Side-chain preferences of an antibody Fv modelled against a DUF3828 domain-containing protein

The target, a DUF3828 domain-containing protein from Ornithobacterium rhinotracheale: MIKKLSFVLFSCLIFGQQSQNLEEKFIKEFYVSYMNDDKIDLSNYMSRSLINKINQAQKTLDFSYITRSQDITNDMLKSIEVKKLSNKWYQVNYYSIFNKDTTFFKIPLKISKGNHLKIVDIAAPKKLSNKK

The starting antibody Fv: VH: EVQLQESGPSLVKPSQTLSLTCSVTGDSVKRYFWSWIRKFPGNKLEYMGYISDNGYTIYHPSLKSRISITRDTSKNQHYLQLSSVTTEDTATYYCANRSGYYWGEGTLVTVSA VL: DIVLTQSPATLSVTPGDSVSLSCRASQSVSTDLHWYQQKSHESPRLLIKYATNLLSGIPSRFSGSGSGTDFTLSINSVETEDFGMYFCQQPKSASRTFGGGTKLEIK

The two are predicted to dock like this:
């Protein structure tokens, strides 16, 4: 009386989770690296067109287009979660606590699977800075 | 290995603008966030601000009206400008990456009439 | 603004002693607190990020603890190379304030 179906189902669930986790892990590793690392090569993570979009938009922002924040806090680093929204679309979630106020960050982004995983879009911030 | 070196005048008169250069070797200036820190007489440190990998800046609030941090990727350098200096701006100035792994040797700047 | 108060101002010890350096914040910084070392005629050196995270290449005799407003840097069995200044720094606000420092000196 062997649960051959249960074993196969369990194996499929594990592979399913790892397959879905590859894109989520890639995105999380980028955000952790970008927030912590002082050696950044965006071309390893992003399309050229996205890098250009971000650089142009950054001219009018006084906070990071990528992180949505001026500062990096340990709360942000410890709370990074990535979830799948739809086909090729994901969302990075994290929060920061300052003076008992919690700010939540929800950042949609798009992945392309060509030869390597690449971030090909990151949603623009809802509110642009008045900085010229 | 990434190496940083500050350069600029060692003596500046009150009311002038202090201008310092940080030269980066061993990697591209575009790969890092770059900061300036100064050490006053008496061993007090002040974090002056930083510039991000794509050019936005964060400044100490007390300096915001007179500080500018910029970069030139073609020269692999980043810069500090501090306007309207007084004798209270006398300090050793360091450039560093924001994460604090790489530091320049520091350069003493004296503000004196 | 967030003020960081370090104590003691000076700590005189013999090599082999174990020591603790205090940093207190005027308001909570959660775990957003870094520790730097600066020896005579050298640039600052980052030891610990986010209260407890020892940087690669820093000897394991260094450790950090605390959260909120009270933080401690511990050195287990001080070595002669450890003498110098120690600064805490908060990266949570734009001022990114440093503490006034603790001088660790040989007795």
């Amino acid at each position: 009386m062997i649960k051959k179906l249960s074993f196969v189902l369990f194996s499929c669930l594990i592979f399913g989770q790892q397959s879905q986790n590859l894109e989520e892990k890639f995105i999380k590793e980028f955000y952790v690296s970008y927030m912590n690392d002082d050696k950044i090569d965006l071309s390893n993570y992003m399309s050229r067109s996205l890098i250009n979009k971000i650089n142009q938009a950054q001219k009018t922002l006084d906070f990071s287009y990528i992180t949505r924040s001026q500062d990096i806090t340990n709360d942000m680093l410890k709370s990074i979660e990535v979830k799948k929204l739809s086909n090729k679309w994901y969302q990075v979630n994290y929060y920061s606590i300052f003076n008992k106020d919690t700010t939540f960050f929800k950042i949609p982004l798009k992945i392309s699977k060509g030869n390597h995983l690449k971030i090909v879009d990151i949603a623009a911030p809802k509110k642009l800075s008045n900085k010229k | 290995e990434v190496q940083l070196q500050e350069s600029g005048p060692s003596l500046v008169k009150p009311s002038q603008t202090l201008s310092l250069t940080c030269s980066v070797t061993g990697d591209s200036v575009k790969r890092y966030f770059w900061s300036w820190i100064r050490k006053f007489p008496g061993n007090k440190l002040e974090y002056m601000g930083y510039i991000s990998d794509n050019g936005y800046t964060i400044y100490h609030p007390s300096l915001k009206s007179r500080i500018s941090i910029t970069r030139d990727t073609s020269k692999n350098q980043h810069y500090l400008q501090l306007s309207s200096v007084t004798t209270e701006d006398t300090a050793t100035y360091y450039c560093a990456n924001r994460s604090g792994y790489y530091w320049g040797e520091g350069t003493l700047v004296t503000v004196s009439a | 603004d967030i003020v960081l108060t370090q104590s003691p101002a000076t700590l005189s010890v013999t090599p082999g002693d174990s020591v603790s350096l205090s940093c207190r914040a005027s308001q909570s910084v959660s775990t957003d607190l870094h520790w730097y070392q600066q020896k005579s005629h050298e640039s600052p050196r980052l030891l610990i990020k986010y209260a407890t995270n020892l940087l690669s290449g820093i000897p394991s005799r260094f450790s950090g603890s605390g959260s909120g407003t009270d933080f401690t840097l511990s050195i287990n069995s001080v070595e002669t190379e450890d003498f110098g200044m120690y600064f805490c720094q908060q990266p949570k606000s734009a001022s990114r304030t440093f503490g006034g420092g603790t001088k660790l000196e040989i007795k």

Residues were numbered sequentially along each chain, not by an antibody scheme. All structures and binding effects described here were computed predictions, not measurements.

The site combined acidic loops with neighbouring helices and a strand. In the starting model, heavy-chain CDR-H1 and CDR-H3 met the target between Tyr34 and Asp41, while CDR-H2 reached its Tyr34, Gln58, Phe63, Ser64 and Gln70. The light chain covered target residues from Asp71 to Leu77 and from Ile97 to Asn99. Each mutant was compared with its parent, the best design up to that point.

1. The mutant with heavy-chain p.Asn54Phe + p.Ile58Val was a stronger predicted hit and became the parent. In CDR-H2, Asn54 had rested only against target Gln58, whereas Phe54 also reached Leu42, Ile54 and Asn55. Val58 kept the isoleucine's contact with target Gln70. Covering a partly hydrophobic helical surface with an aromatic ring probably supplied the gain, although the substitutions were not separated.

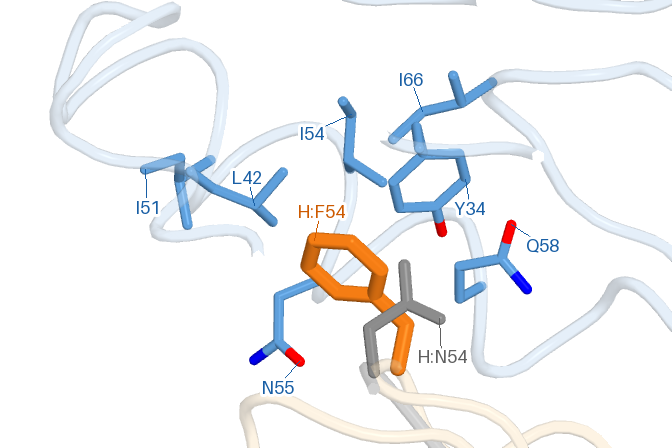
Heavy-chain p.Asn54Phe beside target Leu42, Ile54, Asn55 and Gln58, with the old side chain gray, the new one orange and target residues blue. Only one of the repeated predictions is pictured each time, with dashes for its possible hydrogen bonds; the description keeps to bonds found in a majority of the models.

2. Heavy-chain p.Tyr50Leu + light-chain p.Tyr50Trp amounted to an upgrade in predicted binding, and both were carried forward. Heavy-chain Leu50 made no stable contact and gave up the tyrosine's hydrogen bond to the target Gln70 backbone, but heavy-chain Tyr56 now bonded to that backbone. In CDR-L2, Trp50 lay against target Thr73, Asn74 and Leu77, as tyrosine had. Its broader ring may have covered them better, though the contacts did not settle this.

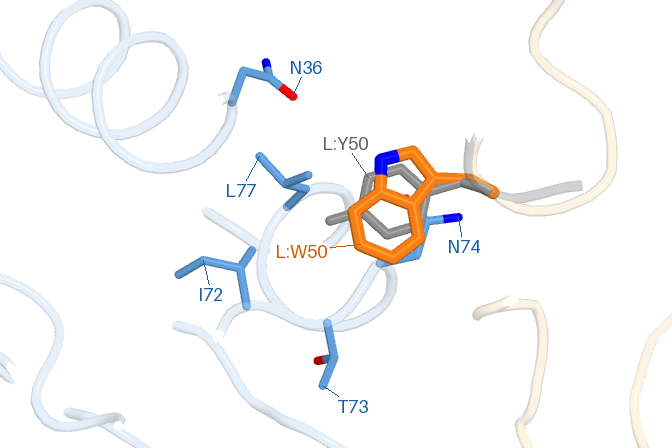
Light-chain p.Tyr50Trp beside target Thr73, Asn74 and Leu77.

3. For heavy-chain p.Phe54Ser + p.Arg98Thr, the predicted change in binding was a large decrease, and the parent was retained. The mutant could not be placed reliably on the target. In the parent, Phe54 had covered the patch around target Leu42 and Ile54, and Arg98 of CDR-H3 had formed a salt bridge with target Asp71. Small polar residues presumably replaced neither the bulk nor the charge.

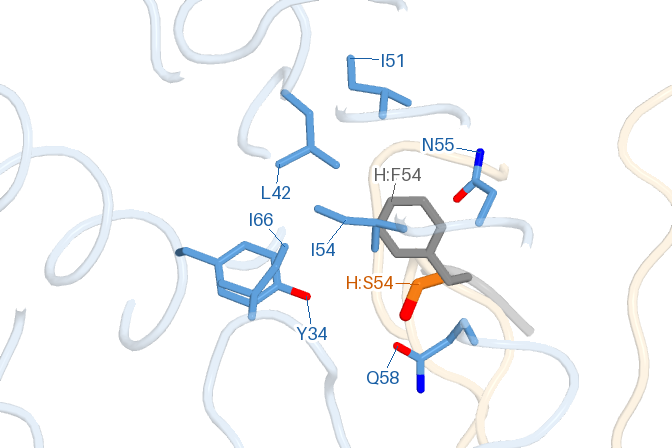
Heavy-chain p.Phe54Ser near target Leu42, Ile54, Asn55 and Gln58.

4. Heavy-chain p.Tyr56Lys + light-chain p.Ser30Asn gave a far weaker predicted hit and was discarded. Tyr56 of CDR-H2 had lain across target Asp62, Phe63, Ser64 and Gln70, whereas Lys56 touched only Asp62 and lost the backbone hydrogen bond. Heavy-chain Phe54 exchanged its contact with target Leu42 for contacts with this loop. Light-chain Asn30 bonded to target Asp75, which serine had only grazed, but this apparently could not offset the missing ring.

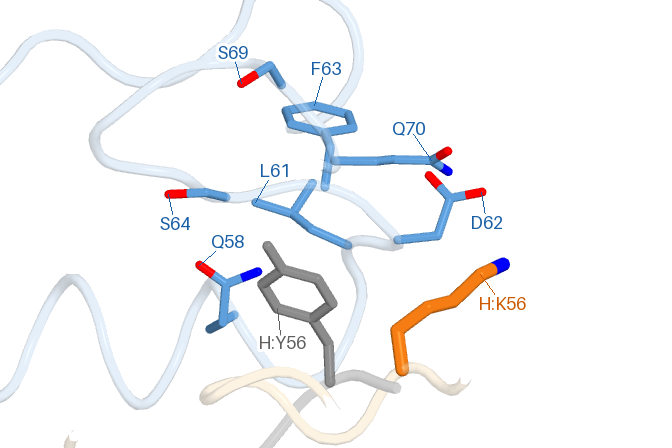
Heavy-chain p.Tyr56Lys near target Asp62, Phe63, Ser64 and Gln70.

5. Heavy-chain p.Asp27Ser + p.Tyr56Phe + light-chain p.Asp32Glu was a large downgrade to modelled binding and was not kept. Heavy-chain Ser27 lost the salt bridge to target Lys39, and Phe56 preserved the ring contacts but had no hydroxyl for the Gln70 backbone. Light-chain Glu32 kept the aspartate's contacts with target Thr73 and Asn74 and added a backbone hydrogen bond to Asp75, but brought its negative charge near that acidic residue. Any of these could have contributed.

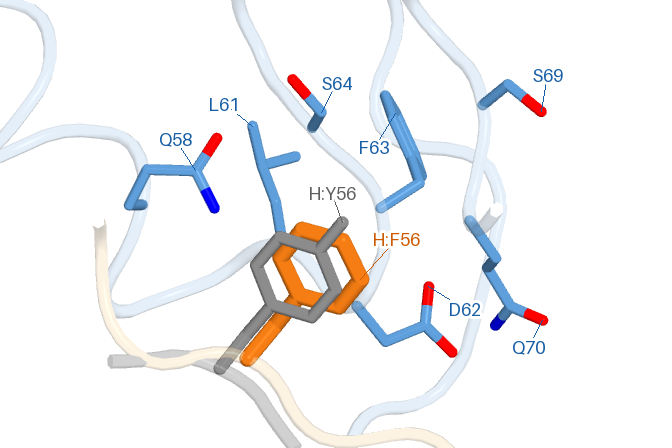
Heavy-chain p.Tyr56Phe beside target Asp62, Phe63, Ser64 and Gln70.

6. With heavy-chain p.Val58His + p.Arg98Leu + light-chain p.Lys49Asp, computed binding decreased, and the parent stood. The Fv adopted a different pose. Heavy-chain His58 left target Gln70 to bond with the backbone of Gln58 and Lys59, while Leu98 traded the Asp71 salt bridge for contact with Asp62 and Gln70. In the light-chain framework, Lys49 had brushed target Asn36, and Asp49 engaged nothing steadily. The rearrangement obscured the individual effects.

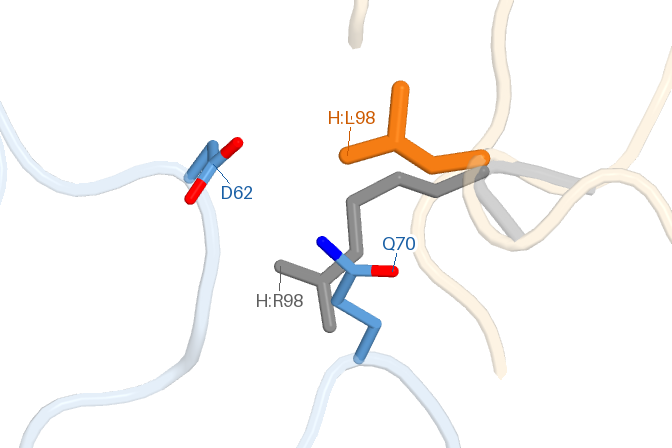
Heavy-chain p.Arg98Leu near target Asp62 and Gln70, with the parent superposed on the new pose.

7. The mutant with heavy-chain p.Val58Phe + p.Ser99Thr was a weaker predicted hit and was set aside. Phe58 added target Asp71 to the existing Gln70 contact. In CDR-H3, Ser99 had lain against target Asp37 with a backbone hydrogen bond, whereas Thr99 bonded to Asp38 instead. The extra bulk may have disturbed the fit to these acidic loops, but the contacts offered no clear explanation.

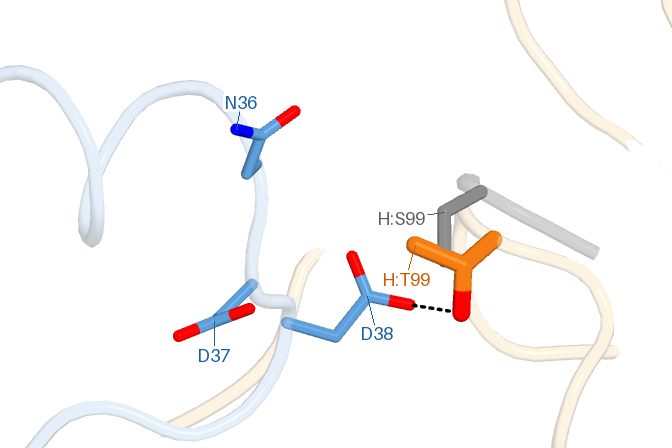
Heavy-chain p.Ser99Thr beside target Asn36, Asp37 and Asp38.

8. Heavy-chain p.Phe54Gly + light-chain p.Trp50Tyr represented a severe downgrade to predicted binding and was dropped. No dependable complex emerged. Glycine removed the ring that had covered target Leu42 and Ile54, while the reversion shrank the ring over Thr73, Asn74 and Leu77. Because light-chain Tyr50 had supported a pose in earlier designs, the glycine was the likelier cause.

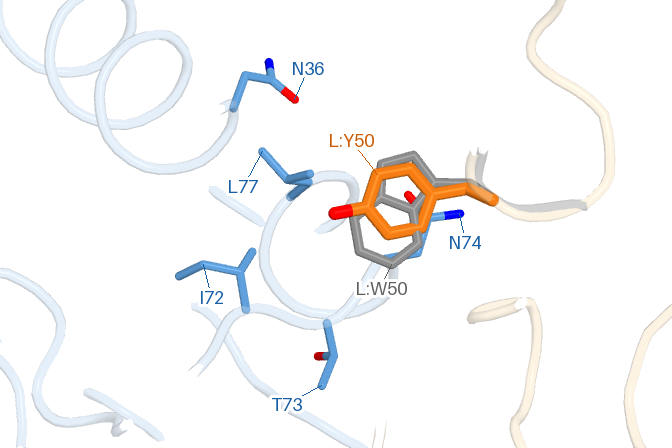
Light-chain p.Trp50Tyr near target Thr73, Asn74 and Leu77, with the mutant superposed on the parent's pose.

9. For light-chain p.Pro91Thr + p.Lys92Ile + p.Ser93Gln, predicted binding increased, and this mutant became the parent. In CDR-L3, Thr91 only skimmed target Asp71 and Ile72, as proline had. Ile92 gave up the lysine's hydrogen bond to the target Ile97 backbone, kept contact with Phe98 and added Thr73. Gln93 also reached Phe98, where serine had made no stable contact. Elsewhere, heavy-chain Val29 settled against target Lys39 and Ile40. Better coverage of the target's Phe98 ring was a plausible, though not isolated, cause.

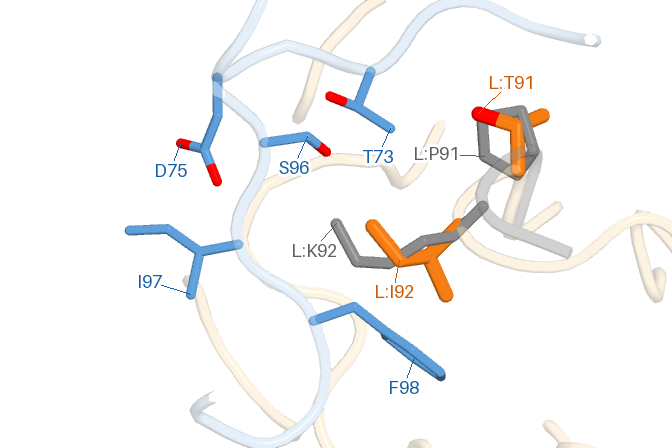
Light-chain p.Lys92Ile + p.Pro91Thr near target Thr73, Asp75, Ile97 and Phe98.

10. Heavy-chain p.Val29Ile + p.Phe33Glu + light-chain p.Trp50Tyr produced a much weaker predicted hit, leaving the parent in place. Its position on the target was unresolved. In the parent's CDR-H1, Val29 had met target Lys39 and Ile40, and Phe33 had rested against Tyr34. Exchanging that ring for a carboxylate at an already acidic site seemed the most disruptive step, although the larger Ile29 and smaller light-chain Tyr50 may have contributed.

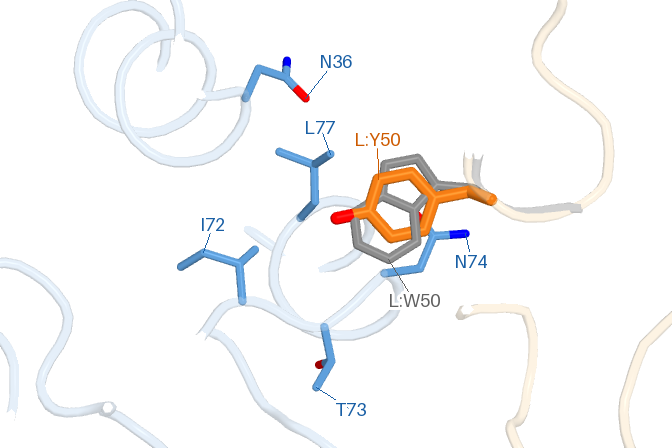
Light-chain p.Trp50Tyr near target Asn36, Thr73, Asn74 and Leu77, with the mutant overlaid on the parent's pose.

11. Heavy-chain p.Tyr56Phe + light-chain p.Trp50Tyr was a marked downgrade to computed binding and was rejected. Both rings touched the same target residues as before, but heavy-chain Phe56 lacked the tyrosine's hydrogen bonds to the backbone of Ser69 and Gln70. The pose shifted, and heavy-chain Val29 left target Lys39 and Ile40. The hydroxyl, the larger tryptophan ring or both had apparently helped to seat the Fv.

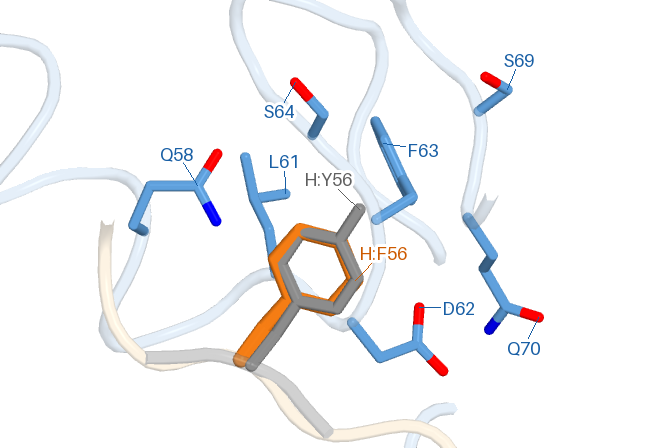
Heavy-chain p.Tyr56Phe near target Phe63, Ser64, Ser69 and Gln70.

12. With heavy-chain p.Tyr56Lys + p.Ser99Asp, the modelled change in binding was a steep decrease, and neither substitution was kept. No trustworthy arrangement was found. Lysine removed the ring and hydroxyl that had engaged the loop around target Phe63 and Gln70. Aspartate replaced a serine hydrogen-bonded to target Asp37, where a negative charge would probably have been repelled.

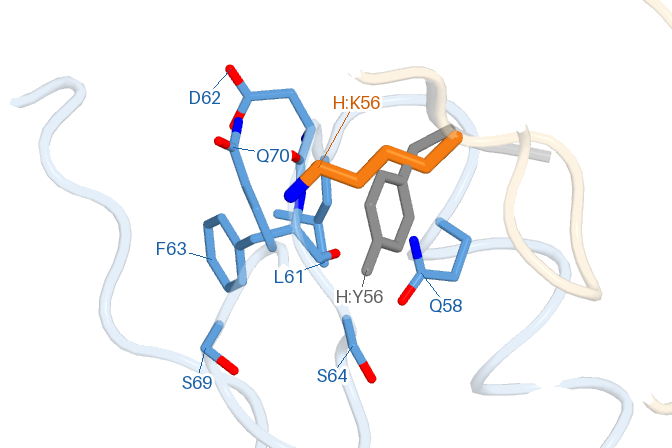
Heavy-chain p.Tyr56Lys near target Asp62, Phe63, Ser69 and Gln70, with the mutant placed in the parent's pose.

13. The mutant with heavy-chain p.Tyr56Arg + light-chain p.Ser30Thr was a far weaker predicted hit and was not adopted. Arg56 retained target Asp62, Phe63 and a hydrogen bond to the Gln70 backbone, but lost Ser64, the Ser69 bond and close packing against Gln70. Light-chain Thr30 remained peripheral, near target Asp75 and Ile97, and heavy-chain Val29 disengaged. A flexible hydrogen-bond donor thus seemed a poor substitute for the phenol ring.

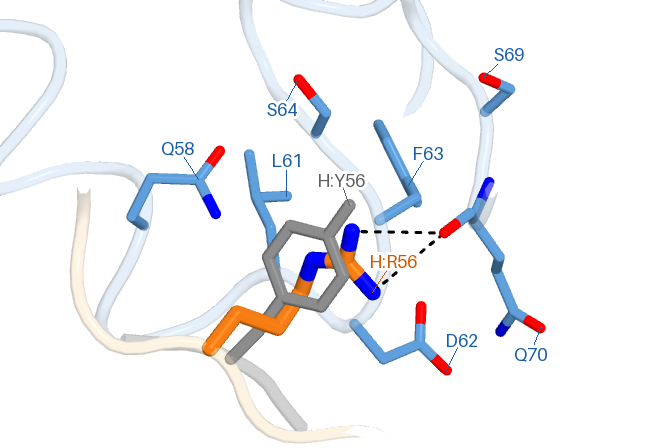
Heavy-chain p.Tyr56Arg beside target Asp62, Phe63, Ser64 and Gln70.

14. Heavy-chain p.Tyr56Phe + p.Arg98Ile counted as a downgrade to predicted binding, so the parent remained. Phe56 again kept the packing without the backbone hydrogen bonds. Ile98 still touched target Asp37 but could not reproduce the arginine's salt bridges to Asp37 and Asp71, and the heavy-chain Val29 contacts disappeared. Matching nonpolar bulk was apparently insufficient where the target offered polar partners.

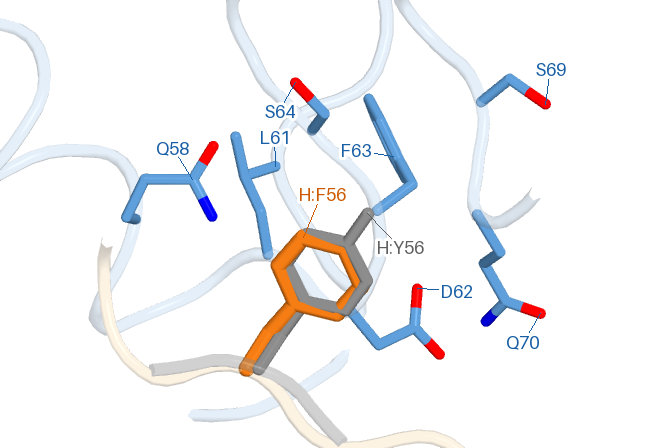
Heavy-chain p.Tyr56Phe among target Asp62, Phe63, Ser69 and Gln70.

15. For heavy-chain p.Ser99Thr + light-chain p.Thr91Asn, predicted binding decreased sharply, and the mutant was discarded. Heavy-chain Thr99 stayed against target Asp37 but lost the serine's hydrogen bonds to it, and Val29 again lost its contacts. Light-chain Asn91, like threonine, scarcely reached target Asp71 and Ile72. The added methyl group at heavy-chain position 99 may have spoiled the bonding geometry, although an indirect effect of Asn91 was not excluded.

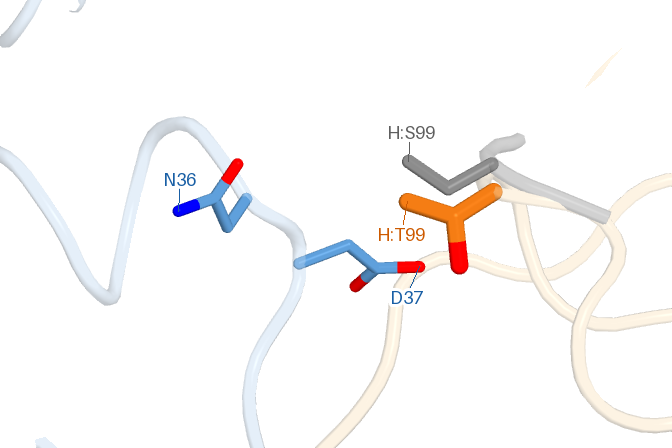
Heavy-chain p.Ser99Thr beside target Asn36 and Asp37.

16. Heavy-chain p.Ser99Trp + light-chain p.Arg96His yielded a weaker modelled hit and was not retained. Heavy-chain Trp99 abandoned target Asp37 for Asp38 and the Met35 backbone. Light-chain His96 formed a hydrogen bond with target Asp71 in place of the arginine's salt bridge. Heavy-chain Val29 also disengaged, and Arg31 came near the like-charged target Lys39. The bulky ring was therefore accommodated, but the new contacts apparently did not repay those lost.

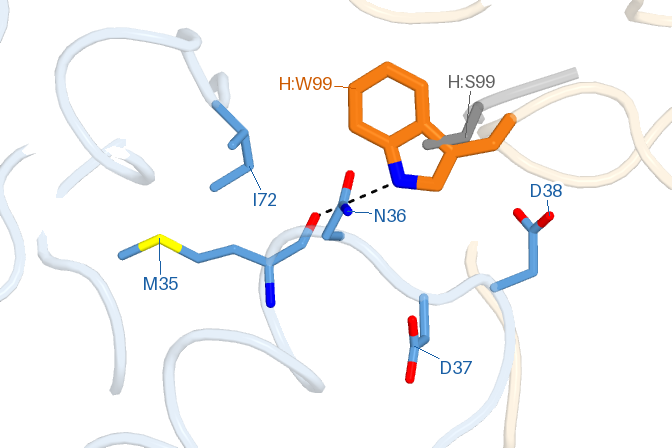
Heavy-chain p.Ser99Trp near target Met35, Asn36, Asp37 and Asp38.

17. Heavy-chain p.Tyr32His + p.Tyr56Phe + p.Arg98Gln was a large downgrade to predicted binding and did not replace the parent. The pose shifted: His32 moved from target Asp37 and Lys39 to Asp71, and Phe56 left its loop for Asn55 and Gln58. Gln98 lost the salt bridges and merely brushed target Asp62 and Gln70. Heavy-chain Asp27 also lost its salt bridge to target Lys39. Removing several polar anchors together probably allowed the Fv to slide.

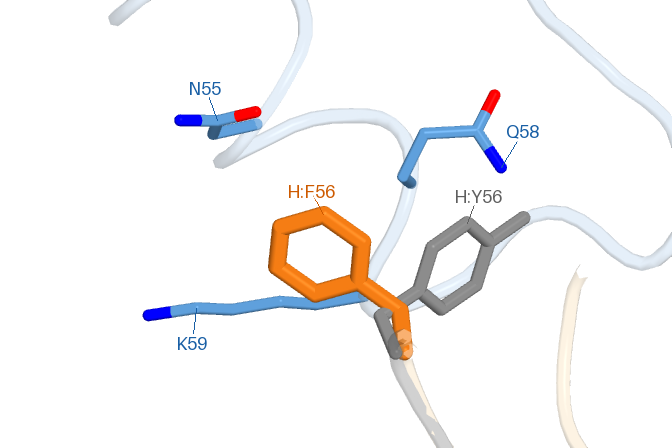
Heavy-chain p.Tyr56Phe near target Asn55, Gln58 and Lys59, with the parent superposed on the new pose.

The best design overall was mutant 9, which carried heavy-chain p.Tyr50Leu + p.Asn54Phe + p.Ile58Val and light-chain p.Tyr50Trp + p.Pro91Thr + p.Lys92Ile + p.Ser93Gln. It was predicted to bind far better than the starting Fv, with a confidently modelled interface.

Its sequence: VH: EVQLQESGPSLVKPSQTLSLTCSVTGDSVKRYFWSWIRKFPGNKLEYMGLISDFGYTVYHPSLKSRISITRDTSKNQHYLQLSSVTTEDTATYYCANRSGYYWGEGTLVTVSA VL: DIVLTQSPATLSVTPGDSVSLSCRASQSVSTDLHWYQQKSHESPRLLIKWATNLLSGIPSRFSGSGSGTDFTLSINSVETEDFGMYFCQQTIQASRTFGGGTKLEIK

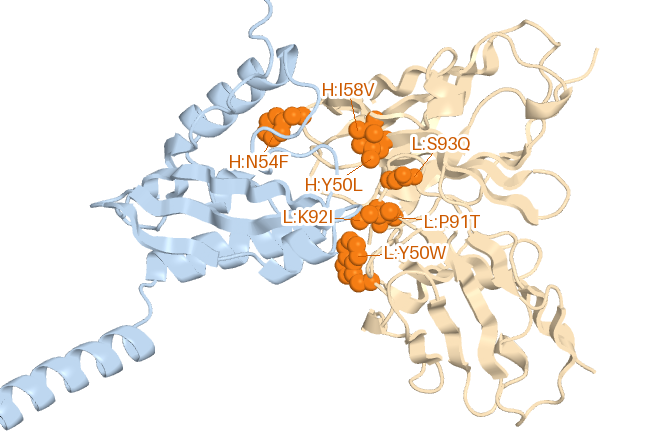
The whole final complex, with the target pale blue, the Fv pale orange and side chains differing from the start shown as orange spheres.

Because substitutions were always made in groups, the preferences at single positions remained inferences. On the target's partly hydrophobic surfaces, the predictions favored large nonpolar side chains: heavy-chain Phe54 over Leu42, Ile51 and Ile54, heavy-chain Phe33 against Tyr34, and light-chain Trp50 over Thr73, Asn74 and Leu77. Light-chain Ile92, together with Gln93, covered target Phe98. Heavy-chain position 56 appeared to need tyrosine, which combined a ring for the loop around target Phe63 with a hydroxyl for the Ser69 and Gln70 backbone.

At the charged loops, the predictions favored complementary partners: heavy-chain Arg98 and light-chain Arg96 for target Asp71, heavy-chain Arg98 and the small Ser99 for Asp37, and heavy-chain Asp27, supported by Val29 and Tyr32, for Lys39. They disfavored designs that shrank heavy-chain Phe54, replaced Tyr56, enlarged Val58 or Ser99, removed the charge of either arginine, or brought carboxylates closer to the target's acidic loops.